Student: The site on spore coat protein Z, from Bacillaceae, is largely loop, with greasy and polar side chains intermingled. How can a 69-residue minibinder make up for the water it must strip from such a surface?

The target sequence is: MGCDCNTSFINGSHKSAIACKINGVIQQDCPSGEQTYIQCAHPVPITVSILNTGVPLTSCDMTARLKGPGPDAVVTIAPAQRKVLCSDRATELTIECTGGGVLGTCVGIFEGCVGAVNS

The starting binder is: SESLAEKLIKLLESMVRKSKDPDDKKDLRDMISEVKKNADSEKKVLKVLRGWQKTLNRIFFKINMAEQN

Predicted structure:
Amino acid sequence: MGCDCNTSFINGSHKSAIACKINGVIQQDCPSGEQTYIQCAHPVPITVSILNTGVPLTSCDMTARLKGPGPDAVVTIAPAQRKVLCSDRATELTIECTGGGVLGTCVGIFEGCVGAVNS
Amino acid sequence: SESLAEKLIKLLESMVRKSKDPDDKKDLRDMISEVKKNADSEKKVLKVLRGWQKTLNRIFFKINMAEQN
């Protein structure tokens, strides 16, 4: 299920309920520090599904964070797992790769929605 | 506790069952055979895995990712 993308208001307000689908490829070395895959100028709602496309046993875990003004939303996604991460006020999605996959790979995809705030 | 070889064989057997491509099934069965042949040495199992890495990743993606839009 994707994000609900509706336009509720049309005027000069920042509070229109507009959401956009986004997707991308995750590819990092393992181990690696946080790398940014979504970045927004203002806190917005983000819902993202992250699939670690690594083969189990061979690939590293992903720690995904939705960062913003409050505490980070955090999840760890093992190879072949898909997890969903949500925040009502996020500015950034980051991925950090850790763990001991025997081949040290860290690959995946993300799909999600950015925006869609009611005023 | 389960060895790397045992874990890997279970994964590969699951992939054989899920695969819809006879050529991919053959590659997976070849991998299983090589892992079984080397099952008493983790170093040799890792070597087998490194040799098959690209093929394994491609097949894994086909089974798990191609069905998701």

Tutor: It must cover the greasy parts snugly without stranding polar groups. Structures and outcomes here are all computed, so a prediction, rather than an assay, settles each verdict. Every swap is in the binder, and every mutant is compared with the reference, the best design so far. We begin with a binder that cannot be placed reliably on the target.

Student: I can only afford mutants that improve binding. Does R50L/L56W qualify?

Tutor: It doesn't; predicted binding goes down. Helix 3 trades a charge for leucine and gains a bulky ring, but the placement stays uncertain, so contacts cannot tell us why.

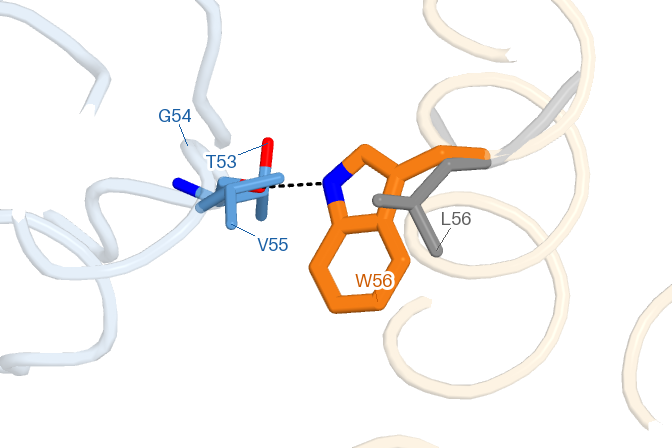
L56W near target T53, G54 and V55, with the old binder laid onto the new pose, the old side chain gray, the new one orange and target residues blue. These views use one predicted model apiece and draw its polar contacts as dashes; some don't hold up in repeat predictions, and the text doesn't count them.

Student: Does L8D/L49W enhance binding?

Tutor: No, it is predicted to reduce it. A charge replacing leucine in helix 1, or tryptophan's bulk in helix 3, could disturb the fold, but without a trustworthy pose that is a guess.

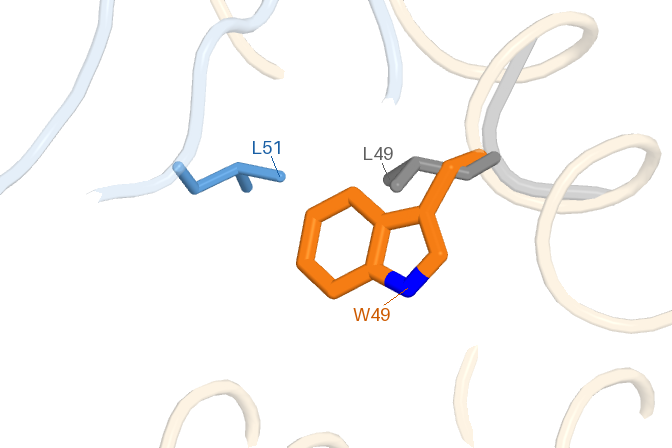
L49W near target L51, with the old binder laid onto the new pose.

Student: Would K7Q/N57D strengthen, weaken or preserve binding?

Tutor: Roughly preserve it, by this estimate. Helix 1 loses a positive charge and helix 3 gains a negative one, and the binder still has no settled position.

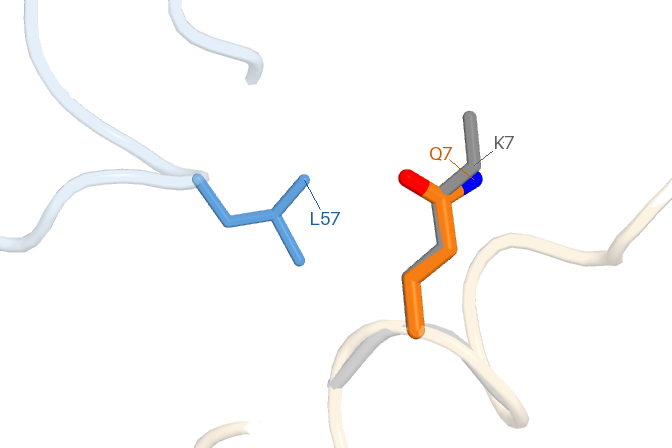
K7Q near target L57, with the old binder laid onto the new pose.

Student: How does L4T/R50L affect recognition of the target?

Tutor: Predicted recognition suffers. Helix 1 gets a smaller, more polar residue and helix 3 loses its arginine, with no dependable contacts to interpret. R50L is common to two losing mutants, but is never tested alone.

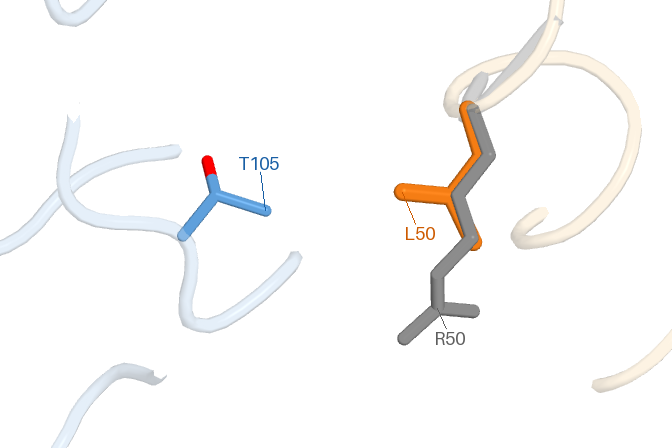
R50L near target T105, with the old binder laid onto the new pose.

Student: L46I/Q68E would impair recognition. True?

Tutor: Not true; predicted recognition improves, and this becomes the reference. A credible pose appears, with I46 in helix 3 resting against target V102, while E68, near that helix's end, has no consistent partner. Isoleucine's branched shape may suit the valine, though either swap could be responsible.

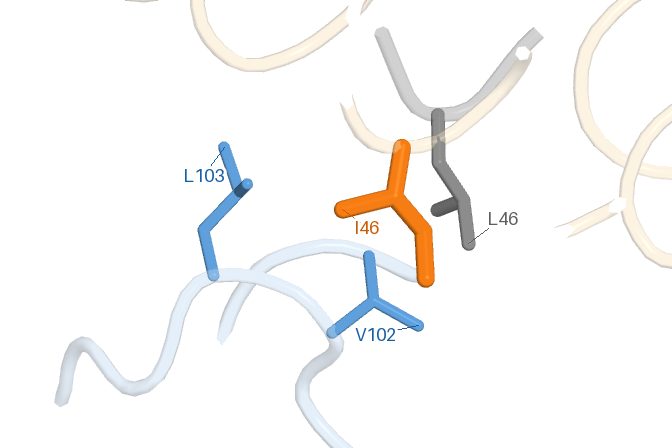
L46I beside target V102 and L103.

Student: Would I regret ordering L8I/Q53M?

Tutor: Not really; predicted binding is about unchanged, and the reference stays. I8 leans on target L57, which leucine only grazed, and M53 lies against target L103 as glutamine did. Binder L49 loses target T58, so small gains and losses may cancel.

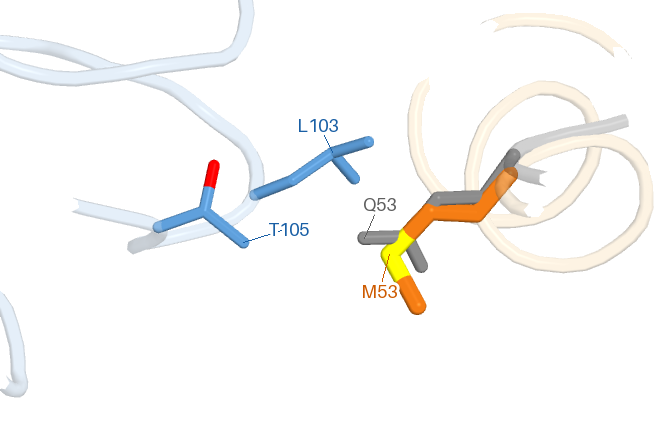
Q53M beside target L103 and T105.

Student: Does L56F/E68M earn a place in my budget?

Tutor: No; predicted binding drops sharply, and the pose becomes unreliable. L56 in helix 3 sits against target V55 in the reference, and a ring may be too large there, which would fit L56W too. Losing the glutamate could also matter.

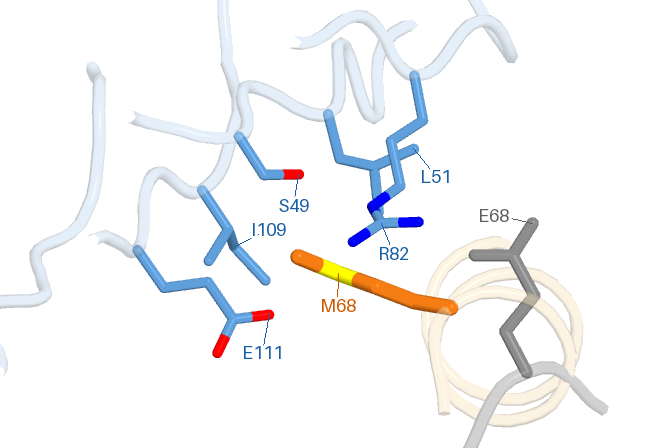
E68M near target L51, R82 and I109.

Student: Does L49Y/F61T enhance binding?

Tutor: No, a large reduction is predicted, with no dependable placement. In the reference, these helix 3 residues meet the target's loops: L49 touches T58 and L103, and F61 covers T53. Tyrosine may crowd the first spot, or threonine leave the second bare.

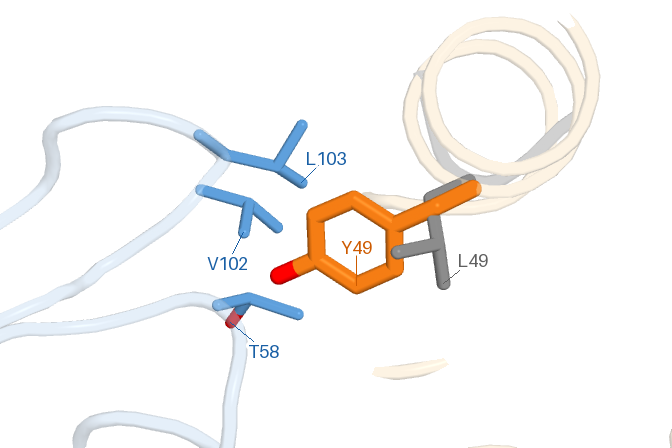
L49Y near target T58, V102 and L103, with the mutant laid onto the earlier design's pose.

Student: What is your best estimate for F61Y/N64L?

Tutor: It greatly strengthens predicted binding, and we carry both swaps forward. Y61 keeps the ring on target T53, and L64 joins it, where asparagine had no regular contact. Binder Q53 gains a hydrogen bond to target T105, although binder M65 lets go of target T53 and A80, and binder L49 of target T58. Leucine plausibly shelters the threonine's methyl group, but the credit belongs to the pair.

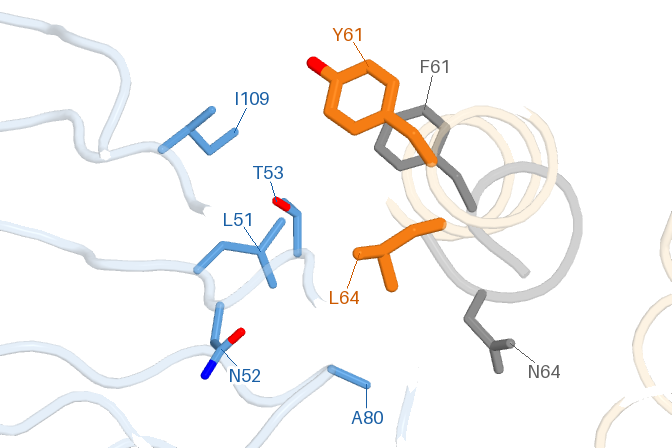
F61Y/N64L beside target L51, T53 and A80.

Student: What does Y61W/L64V do to recognition?

Tutor: Predicted recognition suffers. W61 reaches further, to target L51 and A80, and hydrogen bonds to the backbone of target T53 and G54. But the shorter V64 loses target T53, binder F60 leaves target G54, and the bond to target T105 goes. Even with added contacts to target L57 and T58, the rearranged fit seems poorer.

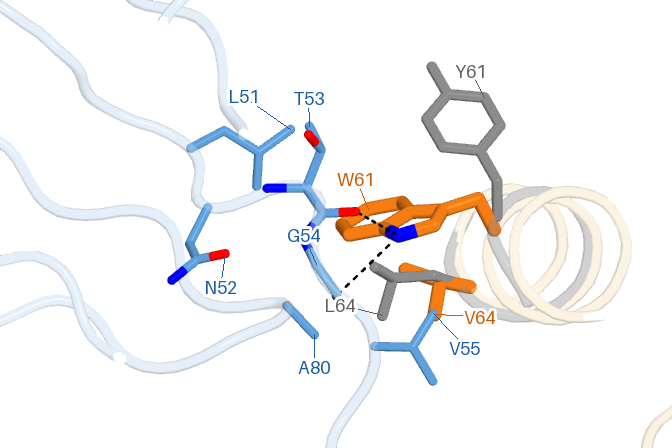
Y61W/L64V near target L51, T53, G54 and A80, with the old binder laid onto the new pose.

Student: True or false: E6Q/N57D would impair recognition?

Tutor: False; predicted recognition improves, making this the reference. Position 6 in helix 1 stays clear of the target, and D57 only brushes target V55 and T105, as asparagine did, so contacts don't explain the gain. N57D brought no clear benefit earlier, with a different partner swap and background.

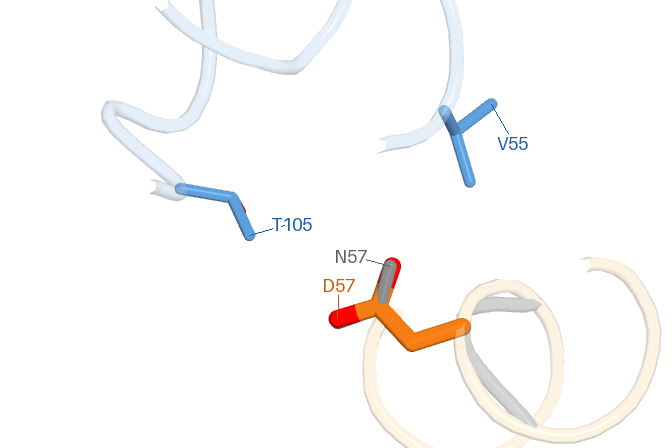
N57D near target V55 and T105.

Student: Is I46V/F60L an order I'd regret?

Tutor: Probably; predicted binding gets much worse. F60 in helix 3 spans target G54, V55, P56 and A80, whereas leucine keeps only V55. V46 scarcely reaches target V102. Binder L4, R50 and Q53 also lose their links to target V102, L103 and T105, respectively, despite gains at target L57 and T58. Both side chains shrink, and probably leave gaps.

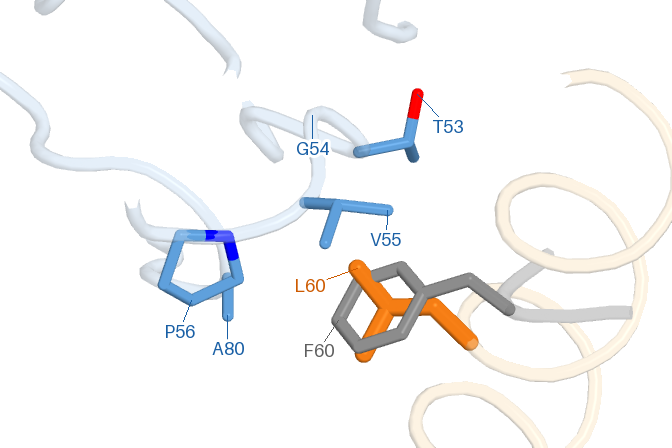
F60L beside target G54, V55, P56 and A80.

Student: Does F60Y/E68Q qualify for my budget?

Tutor: It doesn't; predicted binding goes down. Y60 keeps phenylalanine's partners, but E68 forms a salt bridge with target R82 in the current reference, and glutamine offers only a hydrogen bond. Losing that charge pairing is a plausible cost, as is bringing a hydroxyl to a mostly nonpolar patch.

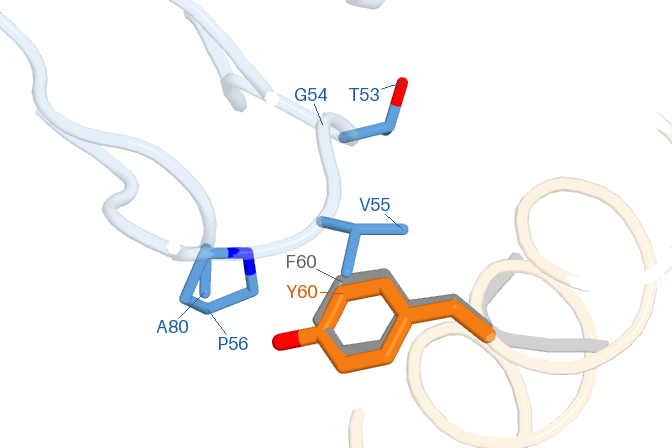
F60Y beside target G54, V55, P56 and A80.

Student: Does K7H/I46M enhance binding?

Tutor: No, it greatly reduces predicted binding. H7 still meets target L57, and M46 still meets target V102. Binder L4 slips off that valine, while binder L11 picks up target L57. Such shifts explain little of so large a fall, though flexible methionine may support this end less well than isoleucine.

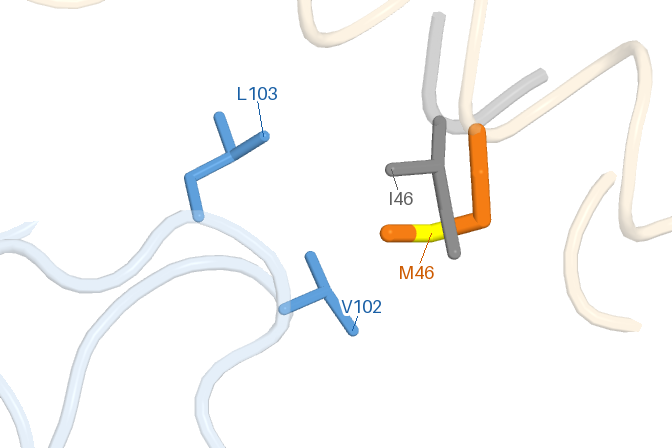
I46M beside target V102 and L103.

Student: Would L11K/F60L strengthen, weaken or preserve binding?

Tutor: Weaken it severely, by this estimate, leaving the pose in doubt. L11 in helix 1 and F60 both touch target P56 in the reference. Adding a charge there while removing the ring probably spoils that nonpolar cover. Both mutants containing F60L fare very badly, though each has another swap.

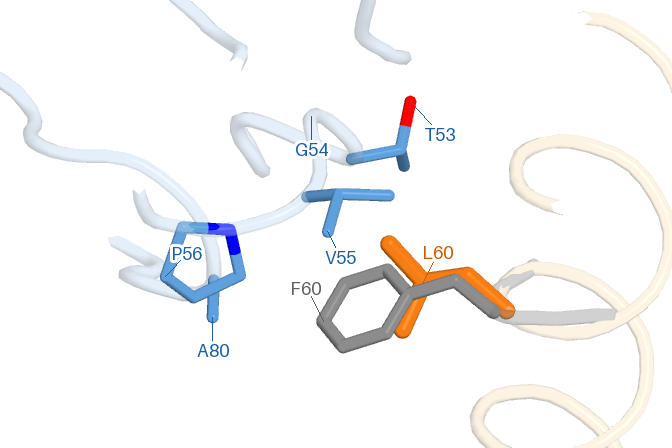
F60L near target G54, V55, P56 and A80, with the mutant laid onto the earlier design's pose.

Student: How would R50P/E68F change recognition?

Tutor: Predicted recognition suffers badly. F68 finds target L51 but gives up the salt bridge to target R82. P50 still touches target L103, yet binder L4 and I46 both lose target V102. Proline lacks the backbone NH that a helix needs, so it may distort helix 3.

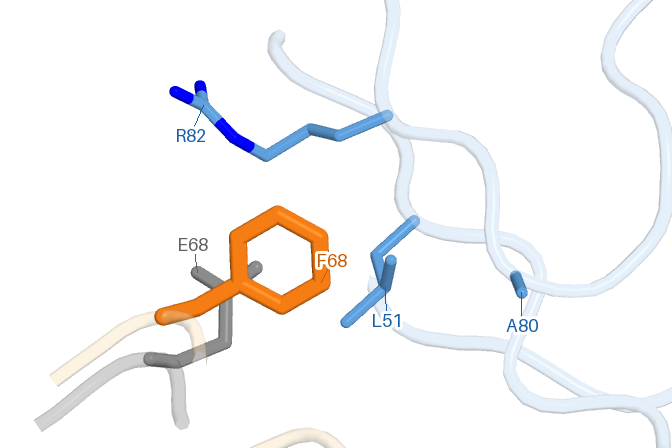
E68F near target L51, A80 and R82.

Student: K7E/L49F would impair recognition. Is that so?

Tutor: Yes, predicted recognition is heavily impaired, and no convincing pose remains. In the reference, K7 lies along target L57 and L49 against target L103. Glutamate reverses the charge and offers less hydrocarbon, while phenylalanine adds bulk. Every aromatic tried at binder position 49 comes in a losing mutant, hinting at limited room.

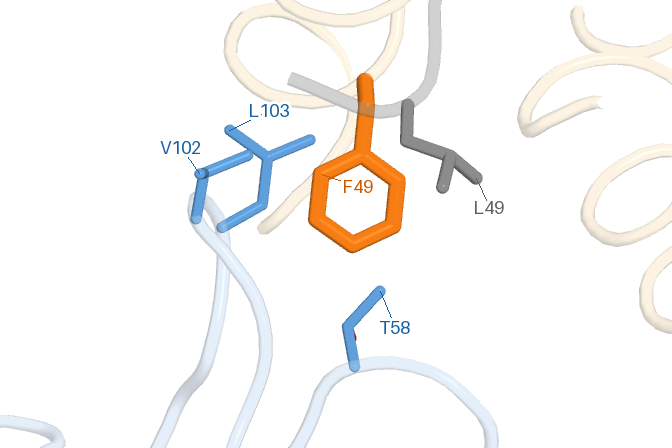
L49F near target T58, V102 and L103.

Student: Would I regret M31F/K54P?

Tutor: Probably; predicted binding gets worse. Neither position 31 in helix 2 nor 54 in helix 3 engages the target, before or after. Binder L49 regains target T58, but binder Q53 loses its hydrogen bond to target T105, perhaps because the neighbouring proline bends the helix.

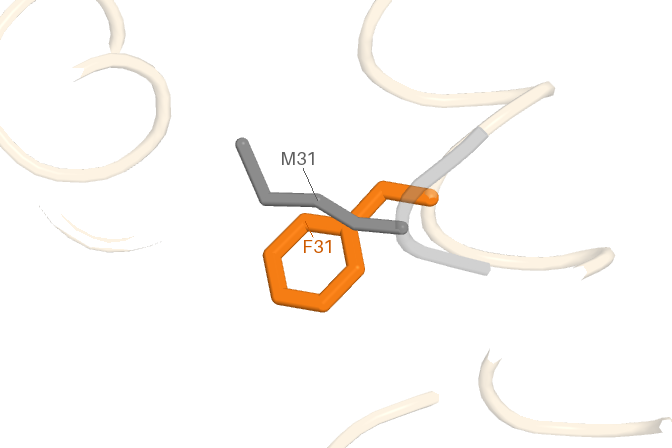
M31F, with no target residue close enough to draw.

Student: Which design comes out best overall?

Tutor: The one carrying E6Q/L46I/N57D/F61Y/N64L/Q68E. It is predicted to bind far better than the start, with a confidently modelled interface.

Its sequence is: SESLAQKLIKLLESMVRKSKDPDDKKDLRDMISEVKKNADSEKKVIKVLRGWQKTLDRIFYKILMAEEN

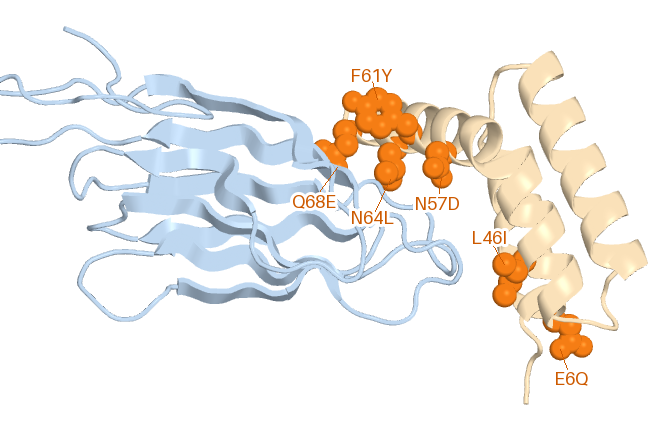
The final complex, with the target pale blue, the binder pale orange and side chains that differ from the start as orange spheres.

Student: So what does this target want from a binder?

Tutor: The predictions favor a closely fitted, mostly nonpolar face on helix 3, supported by helix 1. That means phenylalanine at binder position 60 over target G54, V55, P56 and A80, with tyrosine at 61 and leucine at 64 covering target T53. They favor aliphatic side chains for the target's other greasy spots: binder L4 and I46 on V102, L49 on L103, L56 on V55 and L11 on P56. Binder K7 and R50 can lend their long chains to target L57 and L103. The polar links are binder Q53 hydrogen bonding to target T105 and binder E68 pairing with target R82.

Since the swaps come in pairs, the cautions are inferences. The predictions argue against rings at binder positions 49 and 56, smaller side chains at 46, 60 or 64, a charge at 11, losing the negative charge at 68, and proline within helix 3.